How can a small helical protein hold on to a surface made mostly of loops? The site considered here, on the bacterial enzyme 2-C-methyl-D-erythritol 2,4-cyclodiphosphate synthase, mixes nonpolar proline rings and a tryptophan with charged side chains and exposed backbone. A binder has to cover the nonpolar parts while giving a partner to the polar groups it takes away from water.

Target sequence: MALRIGHGFDIHRVVTGRALVLGGVTIPWDRGLEGHSDADALLHAITDAILGALALGDIGQWFPPGDERYRGIASGLLLRAVLDDPRVTPWQVVNLDATVLAERPRLAPHRPAMCQAIARLLGVPMEVISVKATTCEGTDAIGRGEAIAAHAVVLLERRG

Starting design, a 71-residue minibinder: RKEELIKKFLELADKYKNDEEMKEFYDNALKGLKVAKKDKTAIAIFKSFAELVAYYKGVDVEPYLKFLEEQ

In silico complex, binder last:
Amino acid sequence: MALRIGHGFDIHRVVTGRALVLGGVTIPWDRGLEGHSDADALLHAITDAILGALALGDIGQWFPPGDERYRGIASGLLLRAVLDDPRVTPWQVVNLDATVLAERPRLAPHRPAMCQAIARLLGVPMEVISVKATTCEGTDAIGRGEAIAAHAVVLLERRG
Amino acid sequence: RKEELIKKFLELADKYKNDEEMKEFYDNALKGLKVAKKDKTAIAIFKSFAELVAYYKGVDVEPYLKFLEEQ
């Protein structure tokens, strides 16, 4: 039985003039995250975790920031493209554990919607998706409200 | 159009603006609606807030979700 573990990390600056999207969910707020895509740091970390588990590089190698094809794209479509790649399709997600680091806004109430959206994108039951949120206790760039980050760990298993 | 979304939002939300449990979510949603540049973003913010009302207060928000589908 072949098992692969992967880890992803992503961080984006907090900016005005953009919507906040995390885990495929628009979070009510007057600010959002800077980036070429919709800047969904949680979905980017998940994408990187899947790529890392299979030693297929990282999201930046697959979807370069300067490529106009991806400007403004929903990060769920980037994840979908990875999941549909023939090097990835032989593998299924066993479970996923993620942490979002954000001083503001409060994310815990949005956890069920994030888990549902992620589970749907990955084609798995919600029970194998865990999303946690934490502050940085007022420390560093995240604690000062200047950035939001995400970590994801995924376990993959080869089909059949 | 955005003004009509804010008006409809306040129909649902105004009674929560001083609610200990909901006031932060109310403030963030209203601020987000006022600064949203796309109708799609404003609709998503409103929808997310309505779902919080249902979660925390047990209120039937289906009329508001249906209104948003028609936008």

Every structure and outcome below comes from computation, and no affinity has been measured.

The binder meets the target with its second and third helices. From helix 2, Glu24 forms a salt bridge with the target's Arg106, Phe25 lies against Arg106 and Pro109, Asn28 rests on Trp29, and Lys31 and Val35 touch Asp30. From helix 3, Ala44, Ile45 and Ser48 cover the target's Thr26 and Pro28, while Leu52 and Tyr56 reach the target helix around Pro109. Each step makes one mutation in the parent sequence, meaning the best binder so far.

Problem. Ser48 sits in binder helix 3. What happens when S48G removes its side chain?

Solution. The variant scores below the parent sequence. Serine hydrogen-bonds to the backbone of the target's Thr26 and rests against Pro28, whereas glycine only grazes them. Elsewhere, binder Ala29 and Leu52 gain contact with Pro28 and Phe25 trades Arg106 for His110, while Lys31 leaves Asp30 and Ala44 leaves Thr26. The new packing apparently cannot repay the losses, and glycine may also loosen the helix. Ser48 stays.

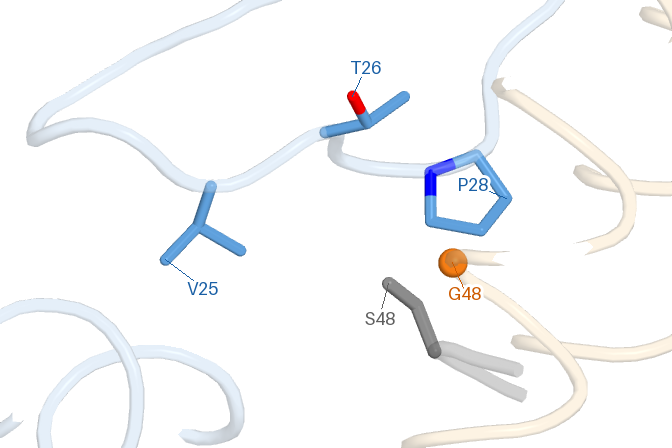
S48G beside the target's Val25, Thr26 and Pro28, with the old side chain in gray, the new in orange and target residues in blue. These views use one predicted model apiece and draw its polar contacts as dashes; the text goes by what most predictions agree on, which may be fewer bonds.

Problem. How does the design respond to E24T, which puts a short, neutral side chain into helix 2?

Solution. It scores far below the parent sequence. Glutamate both lies along the target's Arg106 and pairs with its positive charge. Threonine lacks the reach and the charge to do the same, which is a likely cause, although the variant cannot be placed reliably on the target and its contacts are unknown.

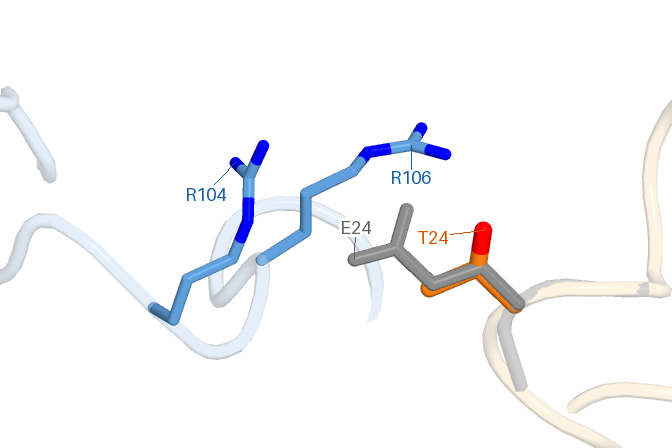
E24T with the target's Arg104 and Arg106, the variant being superimposed on the parent's pose.

Problem. N28D, also in helix 2, turns an amide into a carboxylate of nearly the same shape. Does that matter?

Solution. It does: the mutation is predicted to stabilize the complex. Asn28 rests on the target's Trp29, while Asp28 forms a salt bridge with Arg104. Since size hardly changes, the charge is the probable source of the gain. N28D joins the parent sequence, in which binder Glu24 now pairs with both Arg104 and Arg106.

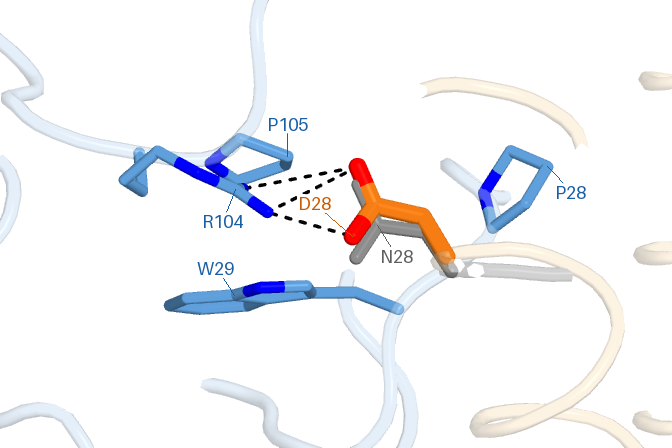
N28D among the target's Pro28, Trp29, Arg104 and Pro105.

Problem. Alanine usually suits a helix better than glycine. What does G32A do in helix 2?

Solution. This variant falls below the parent sequence. Gly32 makes only glancing contact with the target's Trp29 and Asp30, and the added methyl group presses against Pro28 and Trp29. More contact is therefore no guarantee of a better design. The contacts do not explain the drop, though glycine may let the helix sit closer to this loop.

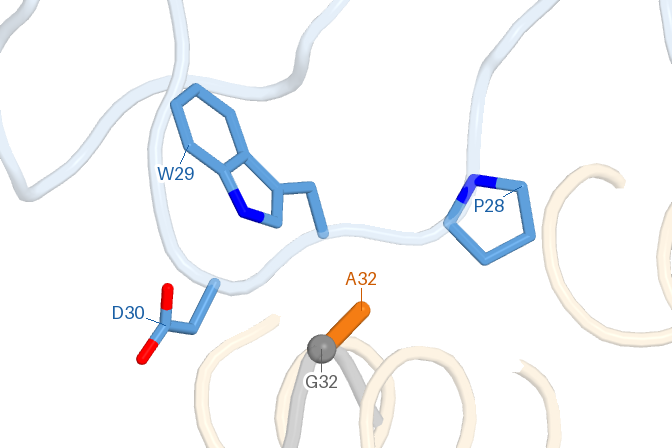
G32A facing the target's Pro28, Trp29 and Asp30.

Problem. Ala29 lies about a turn earlier in the same binder helix. What follows from enlarging it with A29Y?

Solution. The mutation is predicted to destabilize the complex severely. Alanine just brushes the target's Pro28, and with tyrosine no dependable binding arrangement emerges. A plausible reading is that the ring finds no room, since a light contact need not mean a large cavity.

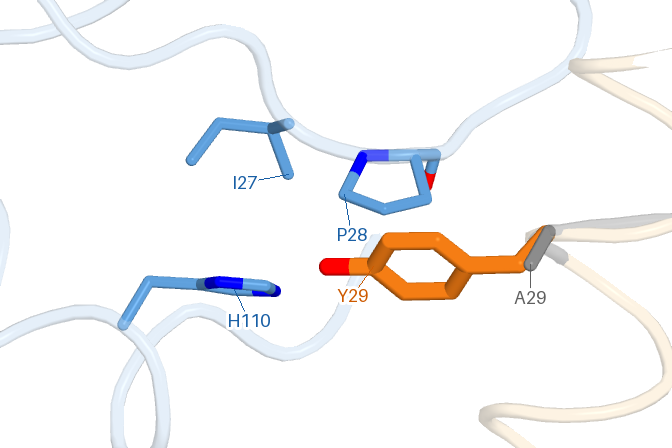
A29Y overlaid on the parent's pose, near the target's Ile27, Pro28 and His110.

Problem. I45A trims a branched hydrophobic side chain in helix 3 to a methyl group. How does it compare?

Solution. It scores well below the parent sequence, a large drop. Alanine still touches the target's Pro28, as isoleucine does, and binder Ala29 gains contact with that ring, while Lys31 loses Asp30. The same partner can be covered well or poorly, and alanine probably buries too little of the proline.

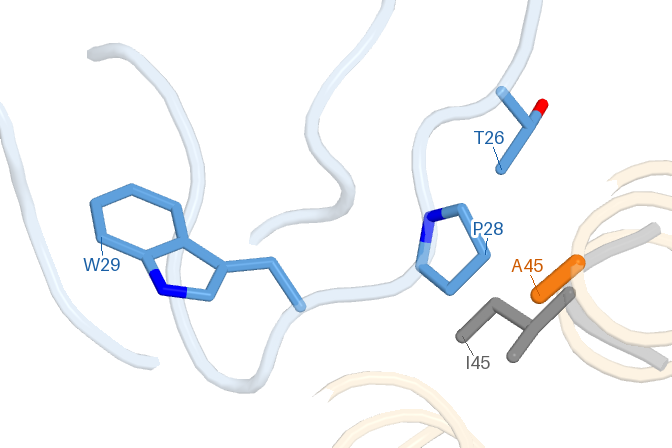
I45A next to the target's Thr26, Pro28 and Trp29.

Problem. Aromatic rings can stack against arginine. What is the effect of E24W?

Solution. A large destabilization is predicted. Tryptophan does lie against the target's Arg106, but the salt bridges from glutamate to Arg104 and Arg106 are gone. The binder also shifts, its Phe25 leaving Arg106 and its Asp28 losing the bridge to Arg104. This suggests that Glu24 helps position its neighbors as well as supplying charge.

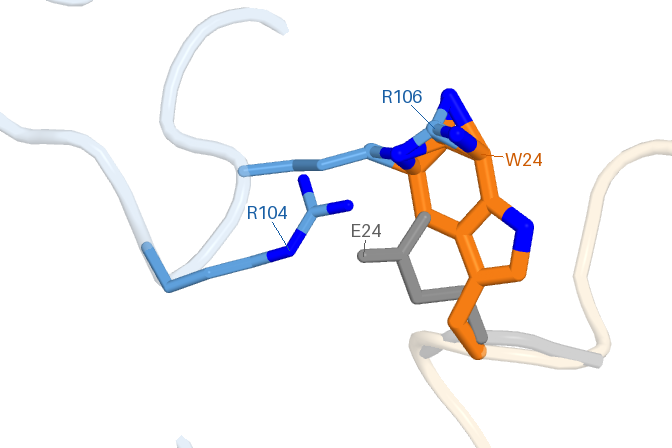
E24W alongside the target's Arg104 and Arg106.

Problem. D28E keeps the negative charge and adds one methylene group. How does the longer acid fare?

Solution. It lands far below the parent sequence. Aspartate pairs with the target's Arg104, but glutamate makes no such bridge and merely skims Pro28 and Trp29. Charge alone is evidently insufficient, and the carboxylate seems to need the placement that the shorter side chain gives it.

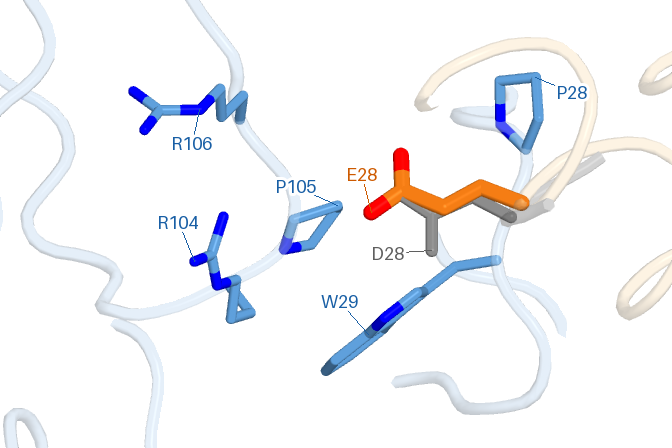
D28E with the target's Pro28, Trp29, Arg104, Pro105 and Arg106.

Problem. What if I45E places an acid in helix 3?

Solution. The complex is predicted to be strongly destabilized. Isoleucine offers the target's Pro28 a nonpolar surface, and the glutamate variant has no trustworthy pose to compare with it. Burying a carboxylate against a proline ring would cost hydration without supplying a counter-charge. Together with I45A, this points to a need for hydrophobic bulk.

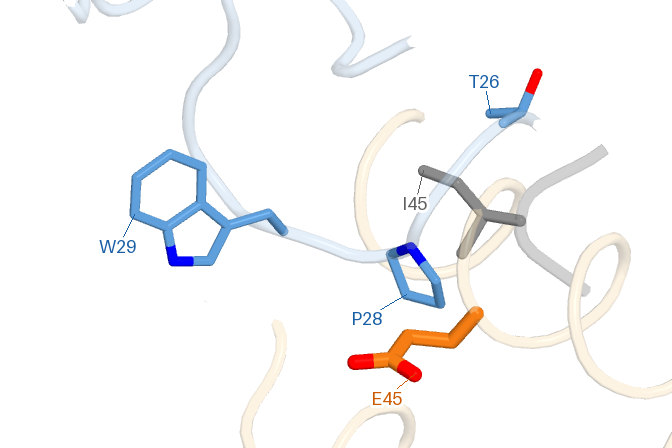
I45E near the target's Thr26, Pro28 and Trp29.

Problem. E24F offers the arginines a plain benzene ring. Where does this step leave the design?

Solution. It leaves it far below the parent sequence. Phenylalanine cannot reproduce the salt bridges to the target's Arg104 and Arg106, and where the variant would sit is uncertain. Threonine, tryptophan and phenylalanine differ greatly in shape but all lack a negative charge, making that the simplest shared explanation.

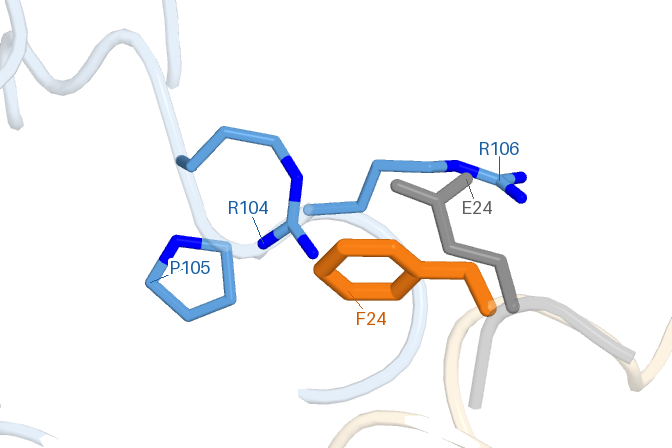
E24F modelled onto the parent's pose, with the target's Arg104, Pro105 and Arg106.

Problem. Binder position 28 is close to a tryptophan and prolines on the target. How does the hydrophobic mutation D28I perform?

Solution. It is predicted to destabilize the complex greatly. The aspartate that pairs with the target's Arg104 is removed, and no credible arrangement is found for isoleucine. Of the residues tried here, aspartate alone is seen to make that bridge, which probably explains why it is preferred.

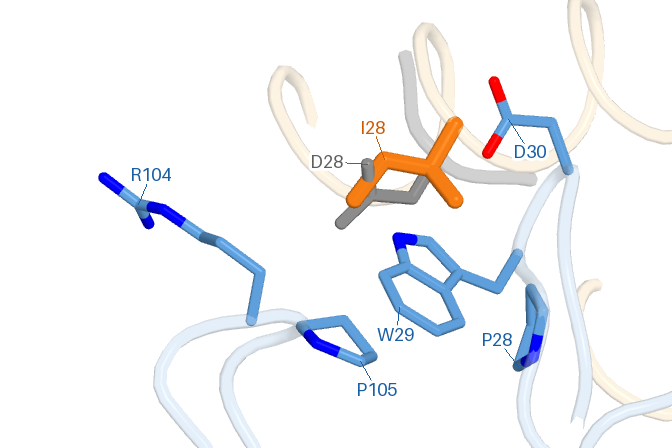
D28I laid over the parent's pose, amid the target's Pro28, Trp29, Asp30, Arg104 and Pro105.

Problem. F25I exchanges an aromatic ring in helix 2 for a smaller, branched side chain. What is the result?

Solution. The variant scores above the parent sequence. Phenylalanine touches the target's Arg106 and Pro109, and isoleucine keeps only Pro109. The gains appear elsewhere: binder Thr41 meets Ala19, Tyr55 meets Pro112, and Tyr56 hydrogen-bonds to the backbone of Pro109, although Leu52 loses its contact with Pro109. The smaller residue may allow helix 3 to settle more favorably along the target. F25I is carried forward with N28D.

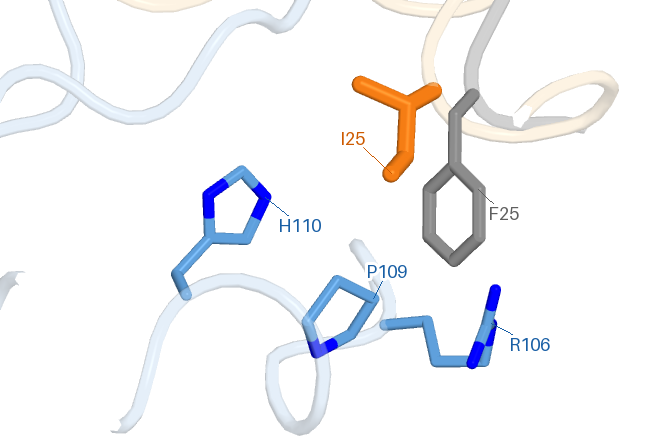
F25I by the target's Arg106, Pro109 and His110.

Problem. With Asp28 and Ile25 now in the binder, what does S48G do?

Solution. It scores far below the new parent sequence, a larger penalty than before. Again the hydrogen bond to the backbone of the target's Thr26 disappears, and contact with Thr26 and Pro28 becomes marginal. This time no new packing appears elsewhere, which may account for the steeper fall.

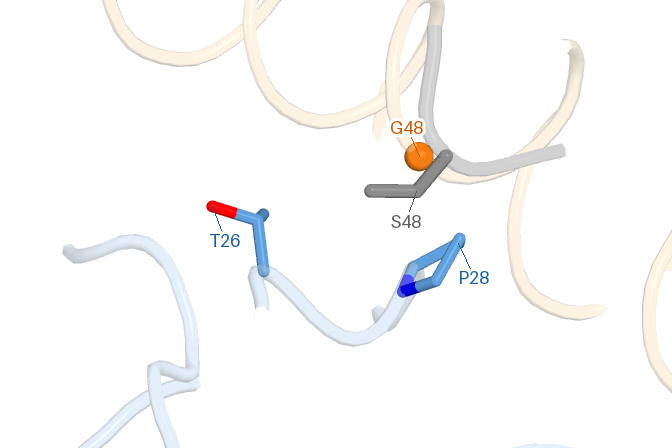
S48G in the updated parent, beside the target's Thr26 and Pro28.

Problem. K31V replaces a long, positive side chain in helix 2 with a short, nonpolar one. How does that turn out?

Solution. The mutation is predicted to destabilize the complex. Both residues touch the target's Asp30, so the contacts offer no clear reason. Lysine may benefit from general attraction to the acid even without a salt bridge, and valine is also less suited to a helix.

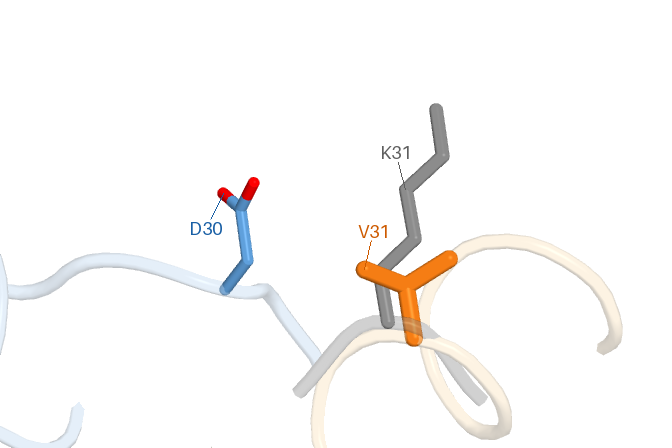
K31V opposite the target's Asp30.

Problem. What comes of reversing a charge in a binder loop with K37E?

Solution. The variant scores about level with the parent sequence. Lysine and glutamate alike barely reach the target's Gly17, which has no charge to distinguish between them. The mutation is not kept.

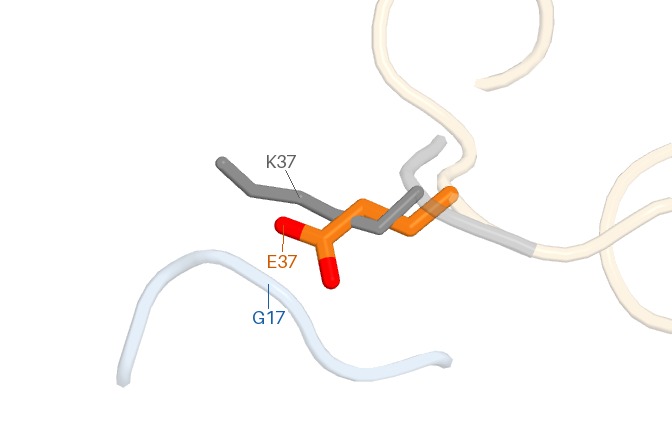
K37E near the target's Gly17.

Problem. Proline constrains the backbone. What changes when P63E replaces one in binder helix 4?

Solution. Predicted stability of the complex is essentially unchanged. Neither residue makes lasting contact with the target, so there is little at the interface to gain or lose. Pro63 remains.

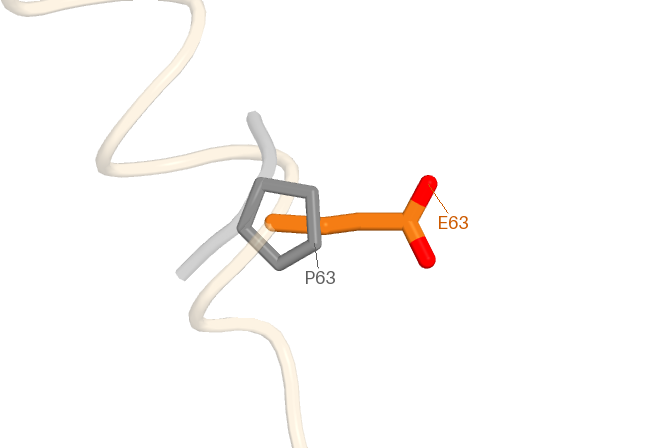
P63E, with no target residue close enough to be drawn.

The best design combines N28D and F25I. It scores far above the starting design, and its interface is predicted with confidence.

Final sequence: RKEELIKKFLELADKYKNDEEMKEIYDDALKGLKVAKKDKTAIAIFKSFAELVAYYKGVDVEPYLKFLEEQ

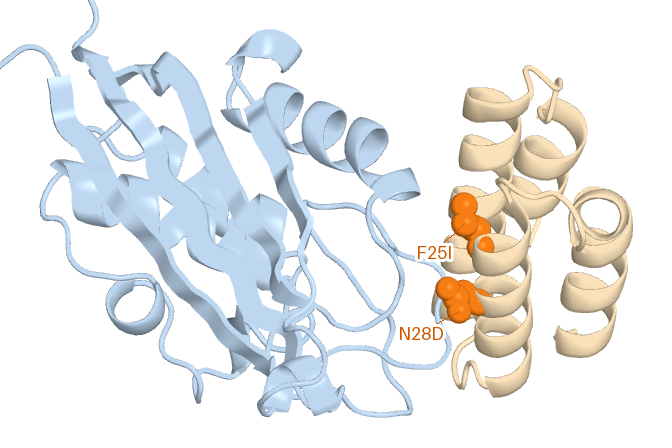
The whole final complex, with the target in pale blue, the binder in pale orange and the side chains that differ from the start as orange spheres.

For this target, the predictions favor acids placed precisely against its arginines: binder Glu24 for Arg104 and Arg106, and the short Asp28 for Arg104. Along the target loop from Thr26 to Asp30, they favor hydrophobic Ile45 on Pro28, Ser48 bonding to the Thr26 backbone, and Lys31 near Asp30, with small residues at binder positions 29 and 32. At the target's helix, isoleucine is preferred to phenylalanine at binder position 25, accompanied by Tyr56 on Pro109 and Tyr55 on Pro112.

The predictions argue against removing either acid, lengthening Asp28, adding bulk at positions 29 or 32, shrinking or charging Ile45, replacing Lys31 with valine, and losing the Ser48 hydroxyl. Binder positions 37 and 63, at the edge of the interface and away from it, appear indifferent to the glutamates tried there.